The target is the bacterial small ribosomal subunit protein bS20: MANIKSAIKRAELNVKQNNRNSAQKSAMRSAIKAFEANPNEELFRAASSSIDKAKSKGLIHKNKASRDKARLASKLAK

The starting antibody Fv, with heavy (HC) and light (LC) chains each numbered sequentially: VH: QITLKESGPTLVKPTQTLTLTCTVSGFSLTKSDVNWIRQPPGKALEWLGVIYGNDKKDYNAAFMSRLTITKDNSKNQVVLTMNNMDPVDTATYYCARDLSSYLSTALDYWGQGTLVTVSS VL: DIQMTQSPSSLSASVGDRVTITCKASQDIFDDLAWYQQKPGKAPKLLIYDDDKRHTGVPDRFSGSGYGTDFTFTISSLQPEDIATYFCQQEADGYFTFGQGTKLEIK

Structure prediction before any mutation:
């Protein structure tokens, strides 16, 4: 059986080491939330740019960035 | 009240095509994404694919050769079609809504599931 | 493929106990992790998303923490109605991958 106490300690350490990355992802999620509350082209571009920036910083995988942008595009009305 | 409900046959013979329908209520299929997930008896959940609000789709690569997801927005229905069924495809099949308001990594509402048995 | 490994596979605890379950991802999934409760014969119910955020209506006794590859799920004070199997789930690569589950029983 894997050492559960060791896994818990590693999870706690990872949280502290990555608090800055969590804050940057939170900024991306806020841009997405703003777009979803009021779908329009300007907020779509801002949210998409934020997703691309997060991908460039290695905070999300490229496949997730692509899918998230496709999901946002599907909510943009014409 | 948000609901999803799976319907279709509960017994399918090997090589036959499975067609399952997910009927939704309380939300719009044009603004939400719907996923299909299955759970073989005693095993972990397996994601099959998603249909987006704009009708675009993504499939799990392991199933994409025999899997089609479609929908009819006016009937509130999402349809799973899976060709060439095999006994290993025996599972409970679920449809579930993406928690898409914030592009979160979760499925917030699930149907009750339907058990599909593949057997001669 | 990103694989999710849960620990332990089963556990038994008393009402009022603190219960902790862990998930380990085979690759960095950042904070893109969710936790579900599944009672026998029922569909999964979302408890935690984005690592540590409670879904609407989920009691405060349920919490999540972690980042990267190692994650914990905690029930701070176990209640009788918490008998269930608990699953973690990731979508960091655009695909949903689920842990095998932890079966929780009450002594």
């Amino acid at each position: 059986m894997a050492n559960i106490k060791s896994a818990i300690k590693r999870a706690e350490l990872n949280v502290k080491q990555n608090n800055r990355n969590s804050a940057q992802k939170s900024a991306m999620r806020s841009a997405i939330k703003a777009f979803e509350a009021n779908p329009n082209e300007e907020l779509f571009r801002a949210a998409s740019s934020s997703i691309d920036k997060a991908k460039s910083k290695g905070l999300i995988h490229k496949n997730k960035a692509s899918r998230d942008k496709a999901r946002l595009a599907s909510k943009l009305a014409k | 009240q948000i609901t999803l409900k799976e319907s279709g046959p509960t017994l399918v013979k090997p090589t036959q095509t499975l067609t399952l329908t997910c009927t939704v209520s309380g939300f719009s299929l044009t603004k939400s994404d719907v996923n299909w997930i299955r759970q073989p008896p005693g095993k972990a959940l397996e994601w099959l694919g998603v249909i987006y609000g704009n009708d675009k789709k993504d499939y799990n690569a392991a199933f994409m050769s025999r899997l089609t997801i479609t929908k009819d927005n006016s009937k509130n229905q999402v349809v799973l079609t899976m060709n060439n069924m095999d006994p290993v495809d025996t599972a409970t099949y679920y449809c579930a809504r993406d928690l898409s308001s914030y592009l979160s990594t979760a499925l917030d509402y699930w149907g009750q599931g339907t058990l599909v048995t593949v057997s001669s | 493929d990103i694989q999710m490994t849960q620990s332990p596979s089963s556990l038994s605890a008393s009402v009022g106990d603190r219960v902790t379950i862990t998930c380990k991802a085979s690759q960095d999934i950042f904070d893109d992790l969710a936790w579900y409760q599944q009672k026998p014969g029922k569909a999964p119910k979302l408890l935690i998303y984005d690592d540590d955020k409670r879904h609407t209506g989920v009691p405060d006794r349920f919490s999540g923490s972690g980042y990267g590859t190692d994650f914990t799920f905690t029930i701070s004070s176990l209640q009788p109605e918490d008998i269930a199997t608990y699953f973690c789930q990731q979508e960091a690569d655009g695909y949903f991958t689920f842990g095998q589950g932890t079966k929780l029983e009450i002594k």

All structures and binding effects here are computed, not measured.

Problem 1. LC A92 lies in CDR-L3, with unknown contacts because the starting design cannot be placed reliably on the target. Is the effect of LC A92D on affinity positive, negative, or null?

Solution. Negative, by prediction. The mutant has no reliable placement either, so contacts offer no explanation.

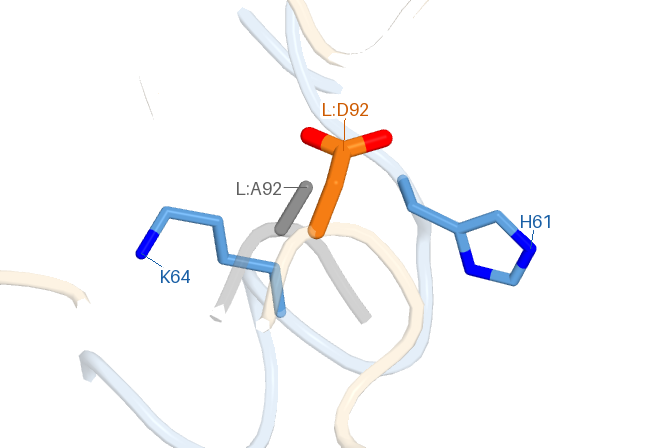
LC A92D near target H61 and K64, with the old side chain gray, the new one orange and target residues blue. Throughout, dashed lines are the polar contacts of just the one model drawn; the description keeps to bonds found in a majority of the models.

Problem 2. Consider LC D31Q, which neutralizes a CDR-L1 aspartate with no established partner. Is it worth making?

Solution. Probably not; binding is predicted to fall. Losing a negative charge may hurt against a target rich in lysine and arginine, though the geometry remains uncertain.

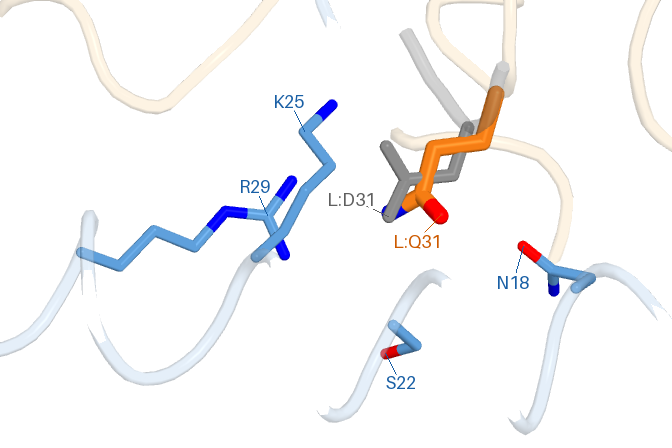
LC D31Q with target N18, S22, K25 and R29.

Problem 3. LC F30A removes a CDR-L1 aromatic ring whose contacts are unknown. Would you expect it to help the binder engage the target?

Solution. No, it is predicted to hinder engagement. No trustworthy structure shows why.

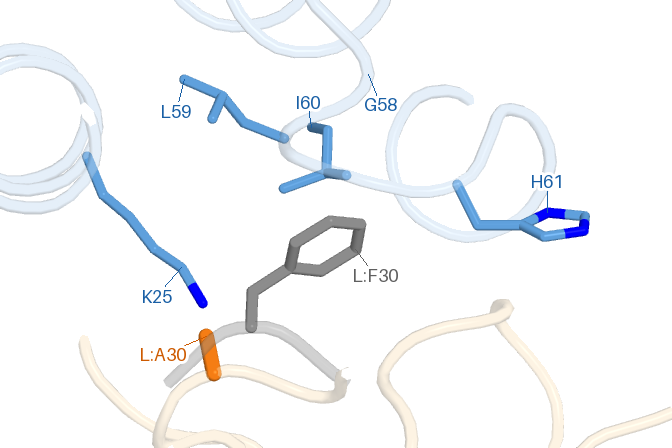
LC F30A with target K25, L59 and H61.

Problem 4. HC Y52E puts an acid in place of a CDR-H2 tyrosine with no assignable contacts. Is this mutant going to bind worse?

Solution. No, it is expected to bind about equally. Its placement is still unresolved, and the tyrosine stays.

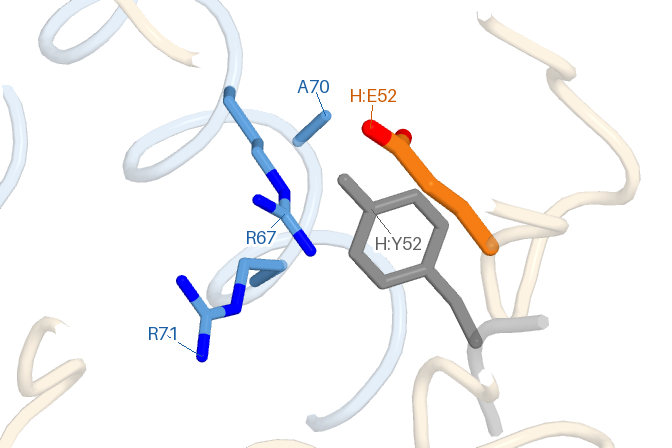
HC Y52E with target R67, A70 and R71.

Problem 5. LC A92L gives the CDR-L3 alanine, its partners still unknown, a larger hydrophobic side chain. Would swapping the running best for this mutant improve binding?

Solution. No, a setback is predicted. Aspartate and leucine both fare worse, which suggests a preference for a small residue, but no dependable structure confirms it.

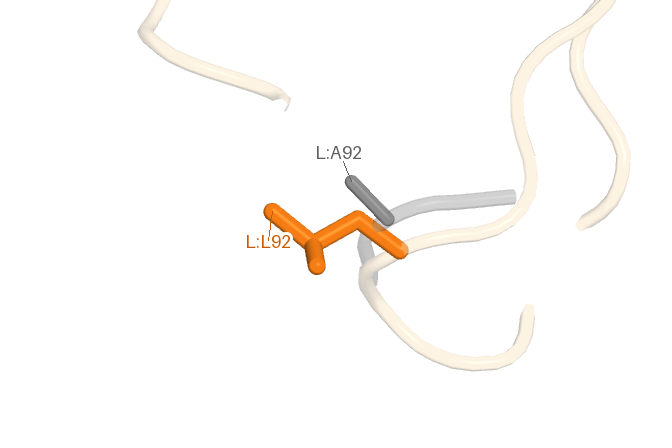
LC A92L, with the old binder laid onto the new pose and no target residue close enough to draw.

Problem 6. HC G53L adds a side chain to a CDR-H2 glycine whose contacts are undetermined. Does it cost anything in binding?

Solution. Yes, computed binding weakens. The complex remains uncertain, though leucine may crowd the loop or restrict its backbone. The starting design is still the running best.

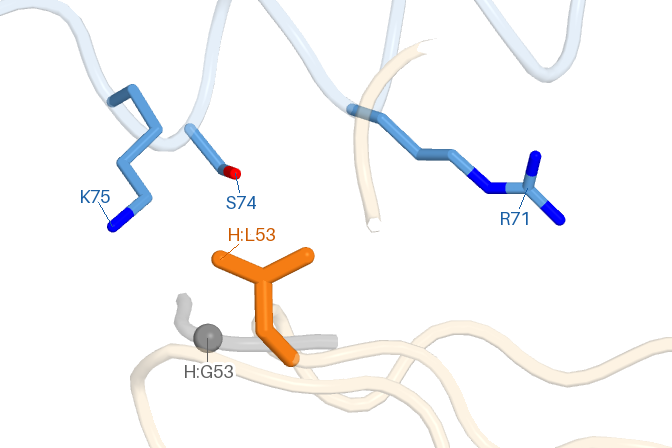
HC G53L with target R71, S74 and K75.

Problem 7. LC F96E exchanges a CDR-L3 ring of unknown contacts for a carboxylate. Is its effect on affinity positive, negative, or null?

Solution. Essentially null, as modelled. No convincing placement emerges, and the replacement is dropped.

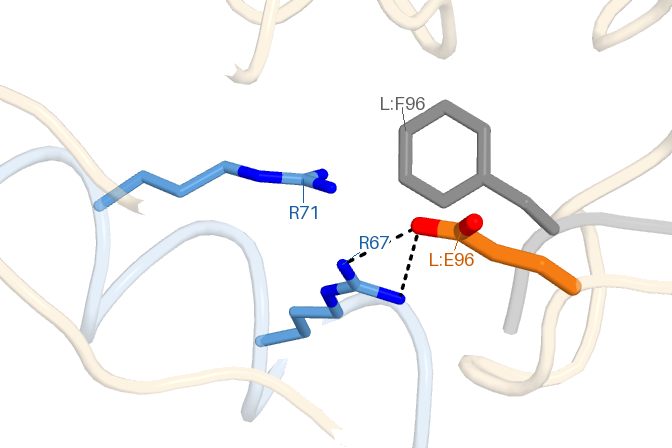
LC F96E with target R67 and R71.

Problem 8. Consider LC F30D, an aspartate for the CDR-L1 phenylalanine that has no defined partner. Is it worthwhile?

Solution. Probably, yes: a gain in binding is predicted. The binder now has a credible pose, in which LC D30 forms a salt bridge with helical target K25. Since alanine here fares worse, the benefit likely comes from the new polar contact rather than from removing the ring. This mutant becomes the running best.

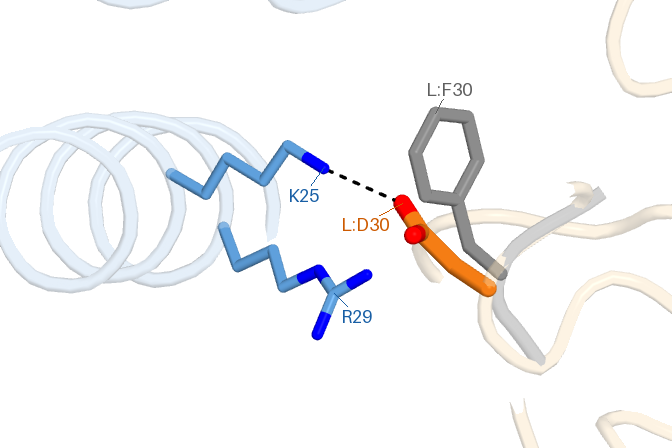
LC F30D with target K25 and R29, the old binder laid onto the new pose.

Problem 9. LC E91 in CDR-L3 forms salt bridges with target K64, R67 and R71, close to the like charge of target D68. Would you expect LC E91D to help engagement?

Solution. No, it is predicted to hinder it severely, and the pose becomes unreliable. Aspartate keeps the charge but is one methylene shorter, so it probably cannot reach across this basic cluster.

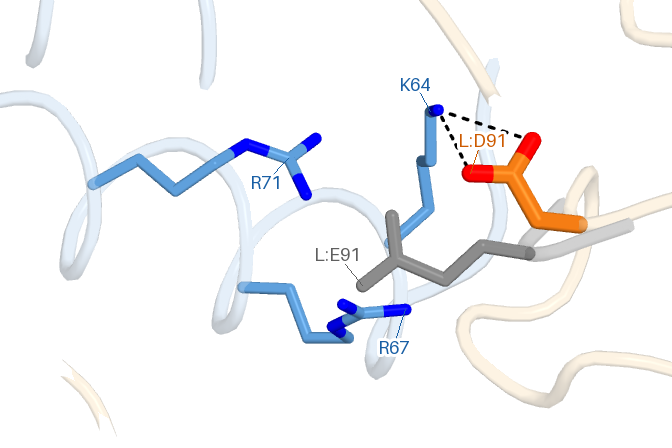
LC E91D with target K64, R67 and R71.

Problem 10. LC G94 in CDR-L3 hydrogen-bonds through its backbone to target R67. Is the LC G94T mutant going to bind worse?

Solution. Yes, far worse by prediction, with no dependable placement left. Branched threonine may disfavor the backbone shape that this bond needs, or may simply not fit.

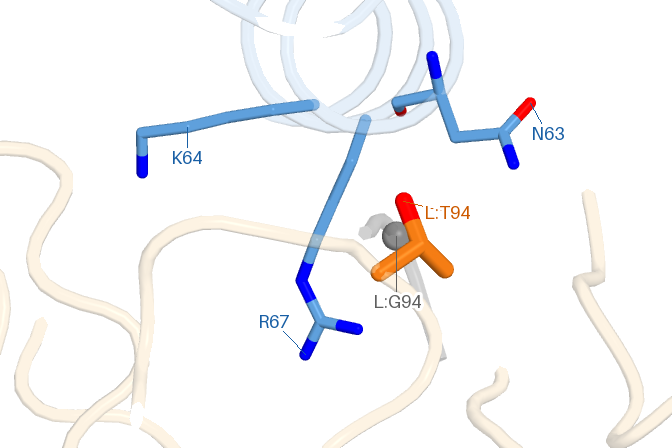
LC G94T with target N63, K64 and R67.

Problem 11. LC E91W puts tryptophan where glutamate pairs with target K64, R67 and R71. Would adopting it improve on the running best?

Solution. No, a large setback is predicted, and the binder loses its defined pose. Tryptophan can stack against arginine, but that apparently cannot substitute for the salt bridges. Together with LC E91D, this suggests that both charge and reach matter.

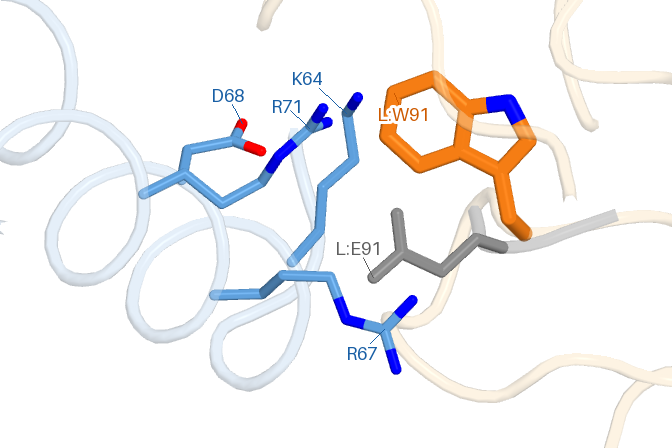
LC E91W with target K64, R67, D68 and R71.

Problem 12. HC N54 in CDR-H2 only grazes target A73, S74 and A77. Does HC N54I cost anything in binding?

Solution. No, predicted binding improves. HC I54 rests against target A70, A73 and S74, and its backbone hydrogen-bonds to that serine. Elsewhere, HC Y52 takes over from HC W47 in packing against target R67, and HC K56 gains a hydrogen bond to target S66. The alanines form a nonpolar patch of helix that plausibly suits isoleucine better than a polar amide. The replacement joins LC F30D in the running best.

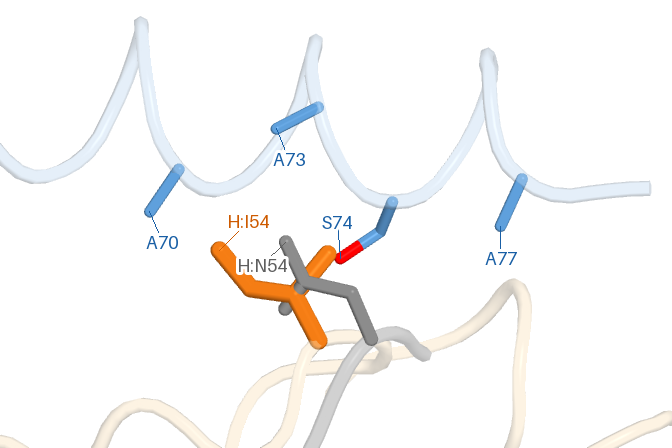
HC N54I with target A70, A73, S74 and A77.

Problem 13. HC D33 in CDR-H1 forms a salt bridge with target R71. Is the effect of HC D33Q on affinity positive, negative, or null?

Solution. Positive, as computed. HC Q33 lies against target R71 and hydrogen-bonds to target S74, while the bond from HC K56 to target S66 disappears. Other binder acids also pair with target R71, so the lost salt bridge may be worth less than the longer side chain's new contacts. The replacement is carried forward.

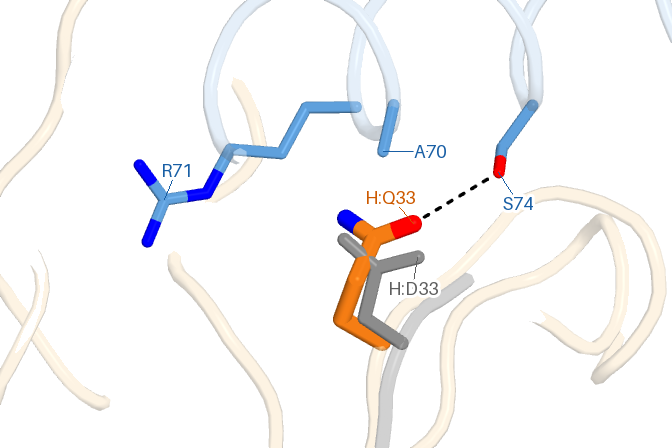
HC D33Q with target A70, R71 and S74.

Problem 14. Consider HC K31R, at a CDR-H1 lysine that just brushes target S74, K75 and A77. Is it worth making?

Solution. Not for binding; little change is expected. Arginine hydrogen-bonds to the backbone of target A77, but a bond to the probably mobile end of the chain may add little. The lysine stays.

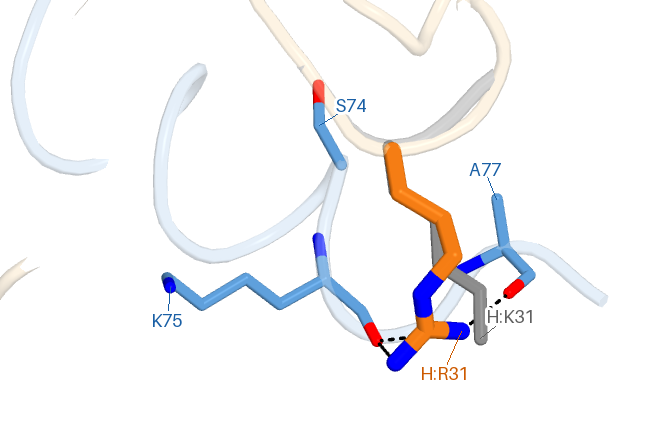
HC K31R with target S74, K75 and A77.

Problem 15. HC T105 in CDR-H3 makes only glancing contact with target K64. Would you expect HC T105V to help engagement?

Solution. No, modelled engagement seems unaffected. Valine packs against target R71, while LC E91 comes close to the like charge of target D68. The effects may cancel, and the running best is unchanged.

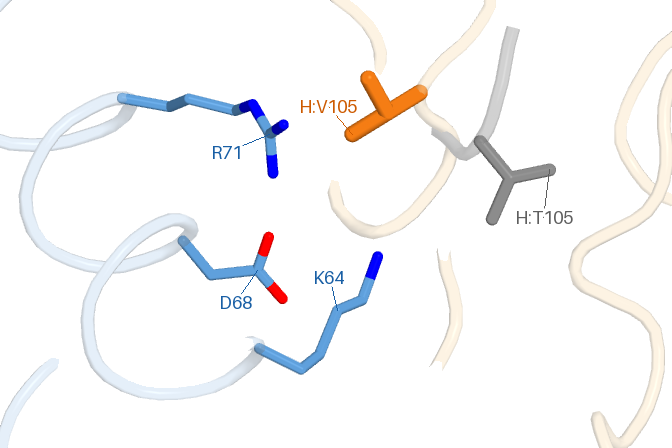
HC T105V with target K64, D68 and R71.

Problem 16. HC V50 in CDR-H2 scarcely reaches target R67. Is the HC V50E mutant going to bind worse?

Solution. Yes, much worse in the prediction, and its placement is no longer credible. Despite the nearby arginine, glutamate may end up partly buried or be repelled by the binder acids already there. The valine stays.

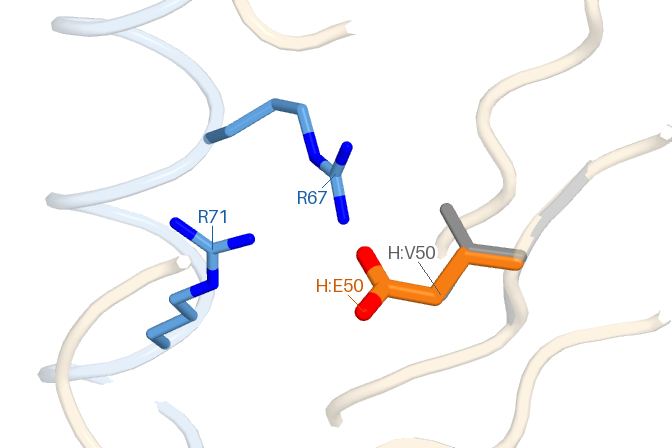
HC V50E with target R67 and R71, the mutant laid onto the earlier design's pose.

Problem 17. LC D30 in CDR-L1 forms a salt bridge with target K25. Would swapping the running best for the LC D30Q mutant improve binding?

Solution. No, a lateral change is predicted. Glutamine hydrogen-bonds to target K25 and the backbone of target L59. LC D31 also gains a salt bridge with target K25, and LC Y67 settles against target N18. These contacts may offset the lost charge, suggesting that a polar side chain suffices in this background. The aspartate is retained.

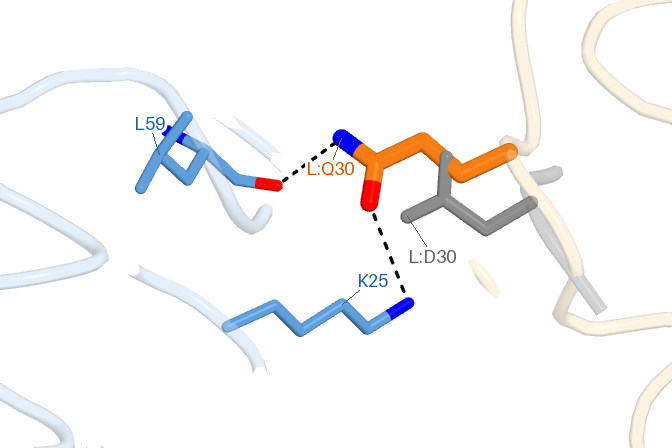
LC D30Q with target K25 and L59.

The best design overall combines HC D33Q/N54I with LC F30D: VH: QITLKESGPTLVKPTQTLTLTCTVSGFSLTKSQVNWIRQPPGKALEWLGVIYGIDKKDYNAAFMSRLTITKDNSKNQVVLTMNNMDPVDTATYYCARDLSSYLSTALDYWGQGTLVTVSS VL: DIQMTQSPSSLSASVGDRVTITCKASQDIDDDLAWYQQKPGKAPKLLIYDDDKRHTGVPDRFSGSGYGTDFTFTISSLQPEDIATYFCQQEADGYFTFGQGTKLEIK

It is predicted to bind far better than the starting design, with moderate confidence in the modelled interface.

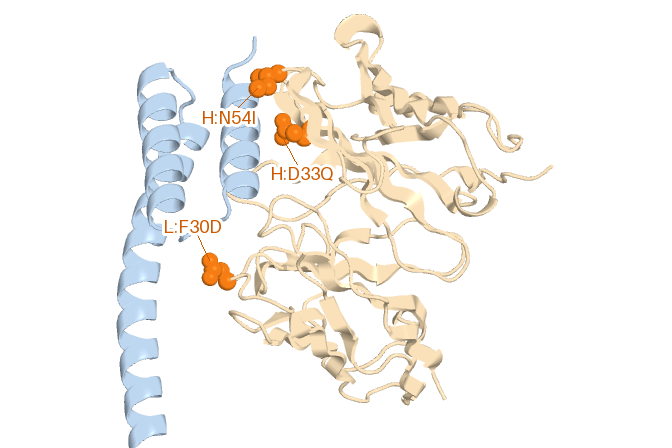
The final complex, with the target pale blue, the binder pale orange and the side chains of HC D33Q/N54I and LC F30D as orange spheres.

The predictions favor a binder that meets this target's basic helices with well-placed acids. At the center, LC E91 pairs with target K64, R67 and R71, apparently needing glutamate's length, while HC D98 also pairs with those arginines. LC D31 pairs with target R29, and LC position 30 suits aspartate or glutamine facing target K25.

Around these charges, the models favor close packing and hydrogen bonds: hydrophobic HC I54 on target A70 and A73, and neutral HC Q33 reaching target R71 and S74. HC Y52 lies against target R67, A70 and R71, HC L103 against target R29 and I32, and LC D93 against target H61. The backbones of HC S100 and Y102 bond to target K75 and E36, respectively.

The predictions also favor keeping LC A92 small and retaining HC G53 and LC G94, whose backbones bond to target S74 and R67. They argue against shortening LC E91, making it aromatic, or adding acids indiscriminately, as at HC V50 or LC A92. Even on so basic a target, a negative charge seems to help only where it has room and can reach a partner.